Nanobody edits at the surface of YhbY

The starting design was a 118-residue nanobody modelled against the ribosome assembly RNA-binding protein YhbY from Chromatiales, with CDR3 making most of the contacts. All structures and binding outcomes here are predictions, with no experimental measurements behind them.

Target: MNLTARQRQYLRAEAHHLKPVVLLGQHGLTEAVLAEIEQALETHELIKVRVPGVERDEKREIIEAITAQTLSTLVQTVGHVAVLFRPRASYSDFNLPRPGNSPRQ

Starting nanobody: QVQLVESGGGLVQPGGSLRLSCVASGFTFSGFAVNWFRQAPGKEREFVAGVGPSGSRTYYADSVKGRFTVSRDDAKNTVYLQMNSLKPEDTGVYYCKRWNFELQKLLWGQGTQVTVSS

Folding the sequences together gives this model.
């Protein structure tokens, strides 16, 4: 989903106090880790995932893979932590600031 | 051998249609999302469309929404991109992309060229 600057700022503020709920280990983005991320997104919608201390290009590739495989949106990256958002199809706990033409429902 | 192969590109007039295919070998699409990207000359690669594990959830870039439809046929290990009402700005090389867990790498195919021109 595409986030406006206003929506992104809202989600950054909501995420500020959160702790990472999934930590990638030495085996990287495995099927089991992806399933953990999937469950966390369904439960919480807005999560932090810690990506291992690898160089910038590898970190970026792993984060890209996570968003692509979960159909989630990257809100921001702070060091080794990626903030991900995926609202539930049926109900969301987040009231995103209204965009001009983004789906609200 | 693990690879993704895109096909179905070609030269088409504005307003025309093309159907792209992405076939995986050496691993399966089943249970995982697959995404389409495109790259025009001199531009960065951009997201086009994505299909979720079951096929019921789809995502589209705003520039293609309403014109493109992504789908999957897991029995054939294939993902499709139906492109209708094509415009010159849709010109580019189209790639499918998927994470490979064994290699720990994003896989890209060689791409298929789409050219929309009168």
């Amino acid at each position: 989903m595409n986030l406006t600057a206003r929506q992104r700022q809202y989600l950054r503020a909501e995420a500020h106090h959160l702790k990472p709920v999934v930590l990638l280990g030495q085996h990287g983005l495995t099927e089991a880790v992806l399933a953990e991320i999937e469950q966390a997104l369904e439960t919480h919608e807005l999560i932090k995932v810690r990506v291992p201390g690898v160089e910038r290009d590898e970190k970026r590739e792993i984060i890209e893979a996570i968003t692509a495989q979960t159909l989630s949106t990257l809100v921001q990256t702070v060091g080794h932590v990626a903030v991900l958002f995926r609202p539930r199809a049926s109900y969301s706990d987040f009231n995103l600031p209204r965009p001009g033409n983004s789906p609200r429902q | 051998q693990v690879q993704l192969v895109e096909s179905g590109g070609g030269l088409v007039q504005p307003g025309g249609s093309l159907r792209l295919s992405c076939v995986a070998s050496g691993f399966t699409f089943s249970g995982f999302a697959v995404n389409w990207f495109r790259q025009a000359p001199g531009k960065e690669r951009e997201f086009v469309a994505g299909v979720g594990p079951s096929g019921s959830r789809t995502y589209y870039a705003d520039s293609v929404k309403g014109r493109f439809t992504v789908s999957r046929d897991d029995a054939k290990n294939t993902v499709y991109l139906q492109m209708n009402s094509l415009k010159p700005e849709d010109t580019g090389v189209y790639y499918c992309k998927r994470w490979n867990f064994e290699l720990q790498k994003l896989l890209w195919g060689q791409g298929t060229q789409v050219t929309v021109s009168s």

Numbering is sequential along each chain, not an antibody scheme. In CDR3, W99, F101 and Q104 gathered around the target's loop residue L29, while L106 and K97 met its E61–Q69 helical stretch. In CDR1, F32 lay on target E31 and L34, and A33 and N35 hydrogen-bonded to target Q69 and A68. CDR2 reached target M1 and L71 through Y59.

Each variant was built on and compared with the reference, meaning the best design so far. Edited residues always belong to the binder, and the residues they touch to the target.

1. R57K/Q104M. R57 in CDR2 had only grazed L71, P87 and A89, while Q104 packed on G28 and L29 and hydrogen-bonded to the L29 backbone. Predicted binding was greatly reduced. K57 formed a salt bridge with E42 but sat near the positive R86. M104 packed on L29 and T30 without the hydrogen bond, a plausible cost of replacing an amide with a thioether.

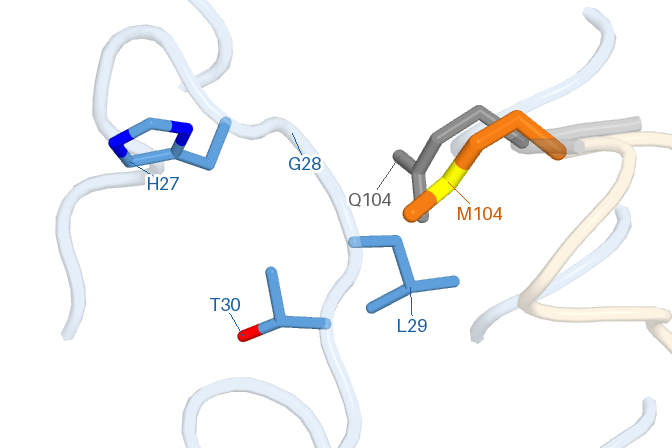
Q104M beside target H27, G28, L29 and T30, with the old side chain gray, the new one orange and target residues blue. In every panel, a dashed line is a polar contact in that particular model; the text follows the consensus of the predictions, so the two can differ.

2. Y59L/W99R/F101L/K105D. Y59 had rested on M1 and L71, W99 on L29, E61, A65 and Q69, and F101 on L29, T30, E31 and L34. K105 just brushed E61. The variant came out far behind in the prediction, with no reliable pose. Removing three aromatic rings at once probably stripped away too much packing.

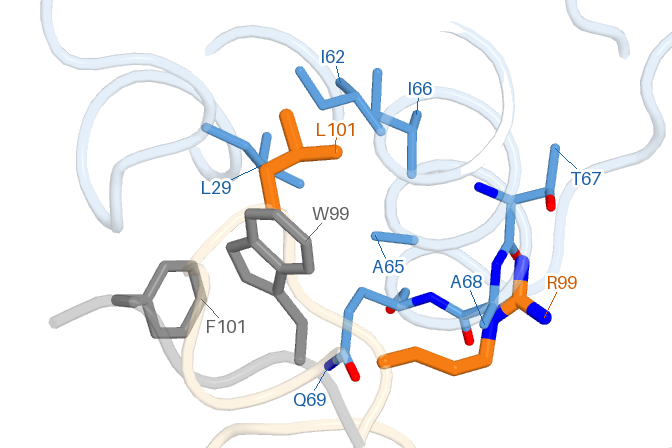
W99R/F101L laid onto the earlier pose, near target L29, A65 and Q69.

3. N35D/Y59H/K105H/L106N. N35 had hydrogen-bonded to the A68 backbone, Y59 touched M1 and L71, K105 skimmed E61, and L106 covered E61, E64 and A65. The modelled interface deteriorated severely, leaving the placement uncertain. Aspartate cannot donate a hydrogen bond as asparagine does, and N106 offers little nonpolar surface, but neither edit was tested alone.

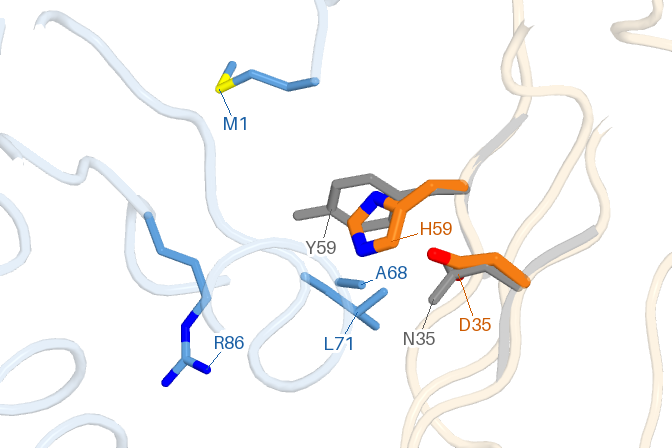
Y59H/N35D superimposed on the earlier pose, with target M1, A68, L71 and R86.

4. R57I/F101K. R57 had been marginal, whereas F101 spanned L29 through E31 and reached L34. Predicted binding was reduced, and the pose shifted. I57 made no lasting contact. K101 gained a salt bridge with E31 but left L29 and L34, suggesting that an exposed charge pair was a poor trade for covering two leucines.

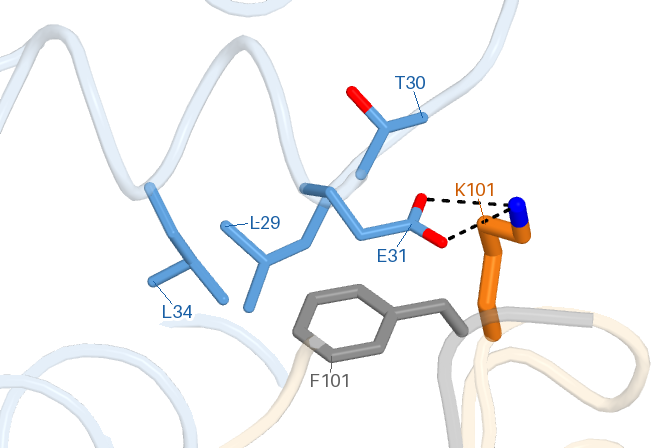
F101K with target L29, T30, E31 and L34.

5. A33M/Q104V. A33 had sat against Q69 and L71, its backbone bonded to Q69, and Q104 had held the L29 backbone. This pair fell far behind in the prediction, and no convincing pose emerged. Valine cannot make glutamine's side-chain hydrogen bond, though the longer methionine may also have mattered.

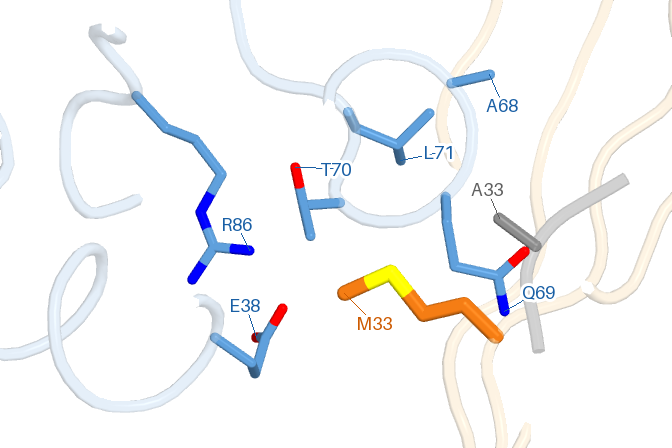
A33M near target A68, Q69, T70 and L71.

6. A33S/G52S. A33 had packed on Q69 and L71, and G52 in CDR2 lay at the edge of L71. Predicted binding dropped sharply. Yet S33 kept its contacts and added a hydrogen bond to the Q69 backbone, while S52 still hardly met L71. The contacts do not explain the loss.

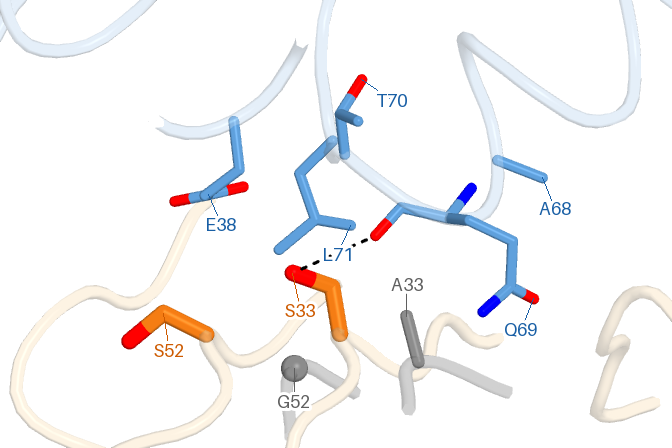
A33S/G52S with target Q69, T70 and L71.

7. Y59F/W99Y. Y59 had covered M1 and L71, and W99 had bridged L29 and the helical stretch while hydrogen-bonding to the L29 backbone. Although both positions stayed aromatic, the modelled interface deteriorated badly and the pose became unreliable. Tyrosine probably could not reproduce the indole's combination of breadth and a well-placed NH donor.

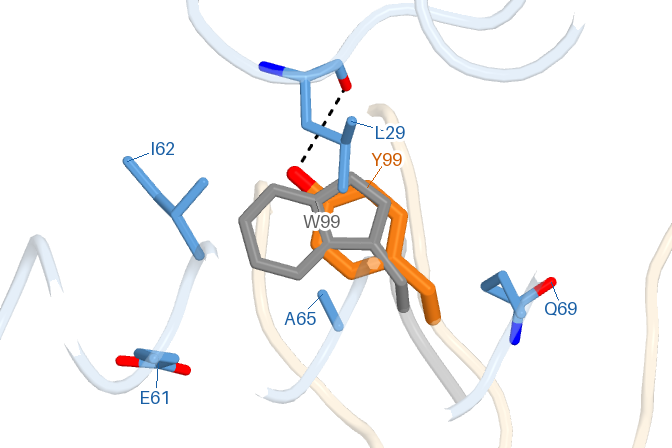
W99Y among target L29, E61, I62, A65 and Q69.

8. S54D/L106F. S54 in CDR2 had no consistent contact, and L106 lay on E61, E64 and A65. Predicted binding was improved, and this became the reference. D54 stayed clear of the target, while F106 extended the packing to A68, plausibly because small alanines leave room for a flat ring. Elsewhere, binder R57 hydrogen-bonded to the target's P87 backbone, and framework residues Y60 and D62 to target N2.

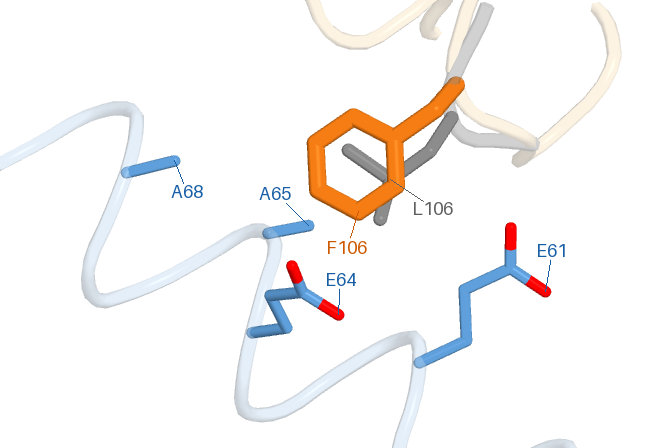
L106F against target E61, E64, A65 and A68.

9. Y59V/F106I. Y59 had touched M1 and L71, and F106 stretched from E61 to A68. Predicted binding was essentially unchanged, so the reference stayed. V59 kept only L71, and I106 packed on E61 and E64 with a backbone hydrogen bond to E61. Binder R57 picked up target L71 as the hydrogen bonds to target N2 disappeared. Neither ring appeared indispensable.

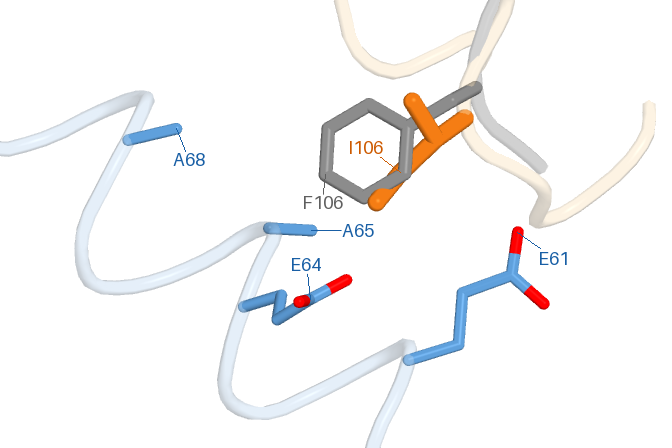
F106I beside target E61, E64, A65 and A68.

10. F101V/F106W. F101 had covered the patch between L29 and L34, and F106 the helical stretch. The variant came out behind in the prediction. V101 reached only T30, and W106 lost E61. Binder F32, A33 and N35 each lost a contact too, so the shorter valine or bulkier tryptophan may have unsettled CDR1.

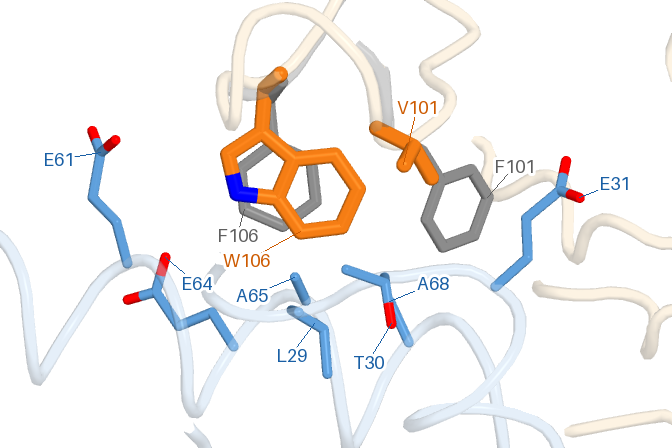
F106W/F101V with target L29, T30, E31, E61, E64, A65 and A68.

11. N35I/K97N/F101V/F106Y. N35 had bonded to the A68 backbone, K97 paired with E64, and the two phenylalanines packed around L29 and A65 respectively. The modelled interface deteriorated greatly. I35 touched A68 without a hydrogen bond, N97 lost the salt bridge, and V101 again met only T30. Y106 exchanged its packing for a hydrogen bond to Q69. The losses probably added up.

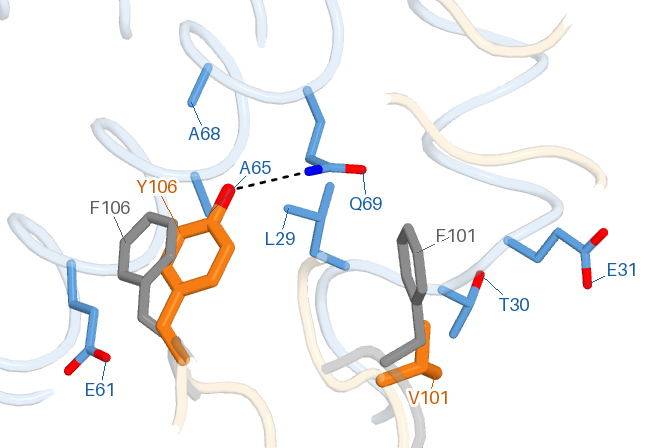
F106Y/F101V near target L29, T30, E31, E61, A65, A68 and Q69.

12. A33L/G52L/R57L/Y59I. A33 had met Q69 and L71, G52 grazed L71, and Y59 covered M1 and L71. R57 by now paired with E42, packed on R86 and bonded to the P87 backbone. Predicted binding was reduced. L33, L52 and I59 all packed on L71, but L57 retained only R86, and binder Y60 and D62 lost contacts with target N2. Extra hydrophobic bulk apparently did not repay the lost polar contacts.

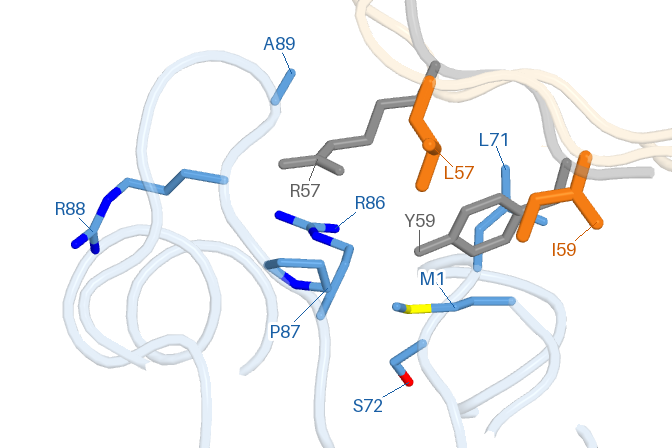
R57L/Y59I with target M1, L71, R86 and P87.

13. F32N/F106Y. F32 had packed on E31 and L34, and F106 on E61, E64, A65 and A68. The prediction put this variant far behind. N32 scarcely reached E31 and Q69, while Y106 hydrogen-bonded to the E64 and A65 backbone but no longer packed on E64 or A68. Lost nonpolar contact at both sites is a likely cause.

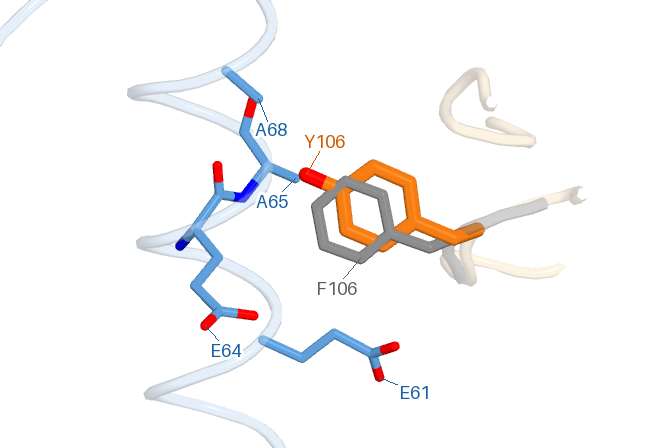
F106Y against target E61, E64, A65 and A68.

14. P53G/S56I. Neither of these CDR2 residues had a persistent target contact. The modelled interface improved, and both edits joined the reference. The new residues also stayed off the target. Binder R57 gained packing on target L71, while Y60 and D62 lost contacts with target N2. Replacing proline with glycine may have let the loop settle differently, but the contacts give no clear explanation.

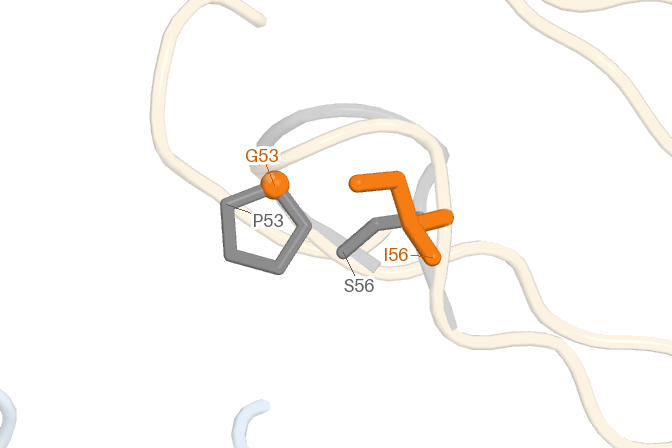
P53G/S56I, with no target residue close enough to be drawn.

15. G52F/F106I. G52 had lain just within reach of L71, and F106 ran from E61 to A68. The variant came out about level in the prediction and was not kept. F52 packed on T70, L71 and R86, while I106 gave up A68. Binder R57 left target L71 and R86 and formed a salt bridge with E38, so gains and losses may have cancelled.

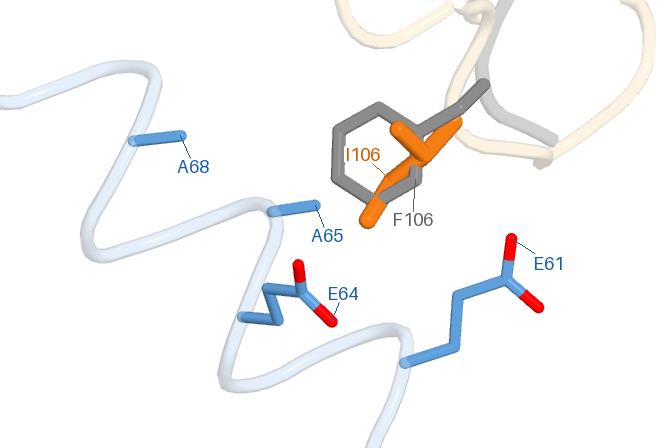
F106I alongside target E61, E64, A65 and A68.

16. Y59W/W99T. Y59 now packed on M1 and hydrogen-bonded to the M1 and N2 backbone, while W99 still linked L29 to E61, A65 and Q69. Predicted binding was heavily reduced, with no dependable pose. Threonine is much too short to span that gap. Every replacement of W99 had this result, although each came with an edit at binder position 59.

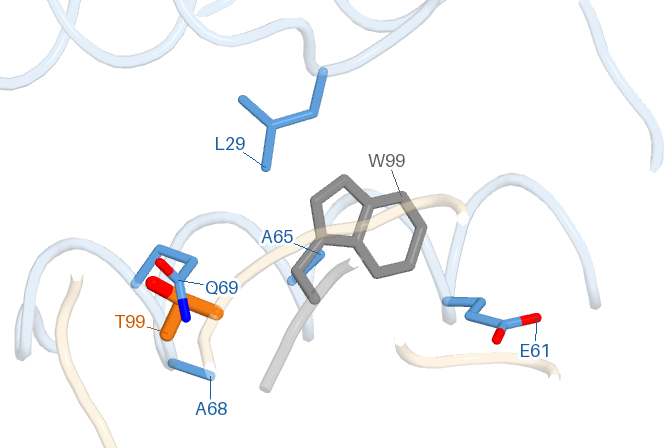
W99T placed on the earlier pose, among target L29, E61, A65, A68 and Q69.

17. F32D/F101V. Both phenylalanines had packed on E31 and L34, with F101 also covering L29 and T30. The modelled interface deteriorated sharply. D32 merely brushed Q69, and V101 touched T30 and E31. Neither reached L34, and a new negative charge near E31 was probably unfavorable as well.

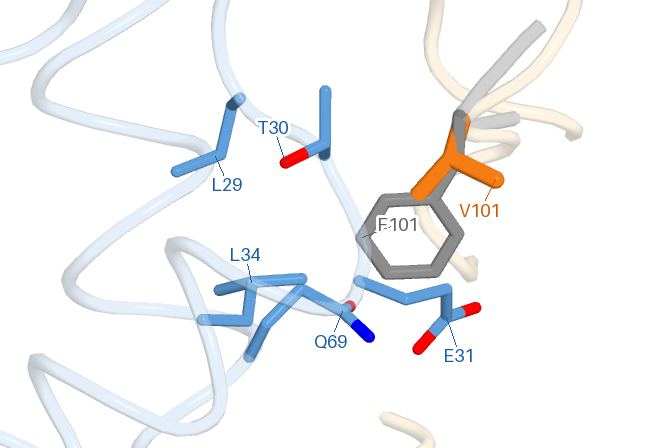
F101V with target L29, T30, E31, L34 and Q69.

18. F29L/F32Y/Y59H/E102D. Binder F29 and E102 had no stable contacts, F32 lay on E31 and L34, and Y59 held M1 and N2. This variant came out ahead in the prediction and became the reference. Y32 preserved the ring's packing and added a hydrogen bond to E31, a plausible source of the gain, though it was not isolated. H59 packed on M1, and binder Y60 regained its backbone bond to target N2. Binder L29 and D102 remained off the interface.

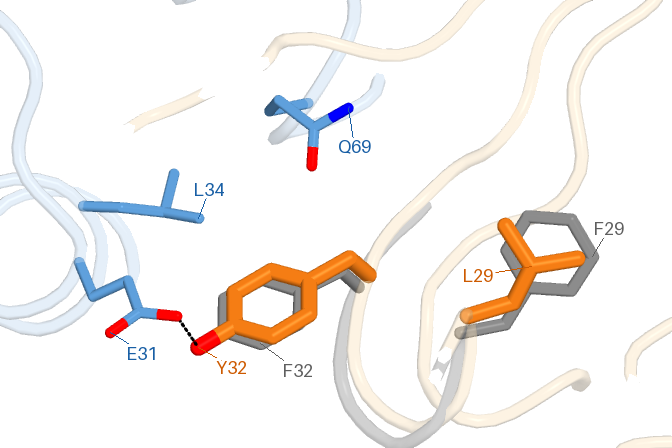
F32Y/F29L near target E31, L34 and Q69.

Variant 18 was the best overall, far ahead of the start in predicted binding and with a confidently modelled interface. It carried S54D/L106F, P53G/S56I and F29L/F32Y/Y59H/E102D.

Final nanobody: QVQLVESGGGLVQPGGSLRLSCVASGFTLSGYAVNWFRQAPGKEREFVAGVGGDGIRTHYADSVKGRFTVSRDDAKNTVYLQMNSLKPEDTGVYYCKRWNFDLQKFLWGQGTQVTVSS

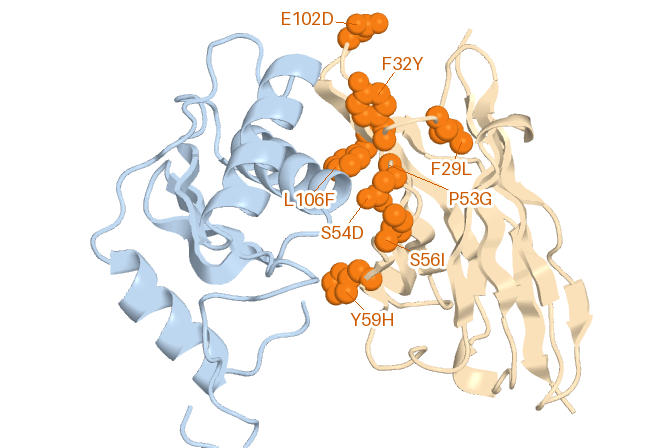
The final complex, with the target pale blue, the binder pale orange and side chains that differ from the start as orange spheres.

Since edits always came in groups, preferences at single positions are inferences. The predictions favor aromatic cover over target L29 and L34: tryptophan at binder position 99, phenylalanine at 101 and a ring at 32, where tyrosine can also bond to target E31. Against the target's E61–A68 stretch, they favor phenylalanine at 106, with isoleucine tolerated.

Around this core, the predictions favor keeping Q104 and N35 as hydrogen-bond partners for the target backbone, alanine at 33, and R57 within reach of target E42. Position 59 seems more permissive, accepting tyrosine, histidine or valine in suitable combinations. They argue against small or charged replacements at 32, 99 and 101, and against tyrosine or tryptophan at 106. On this target, a new hydrogen bond or salt bridge looked most useful when the existing packing survived.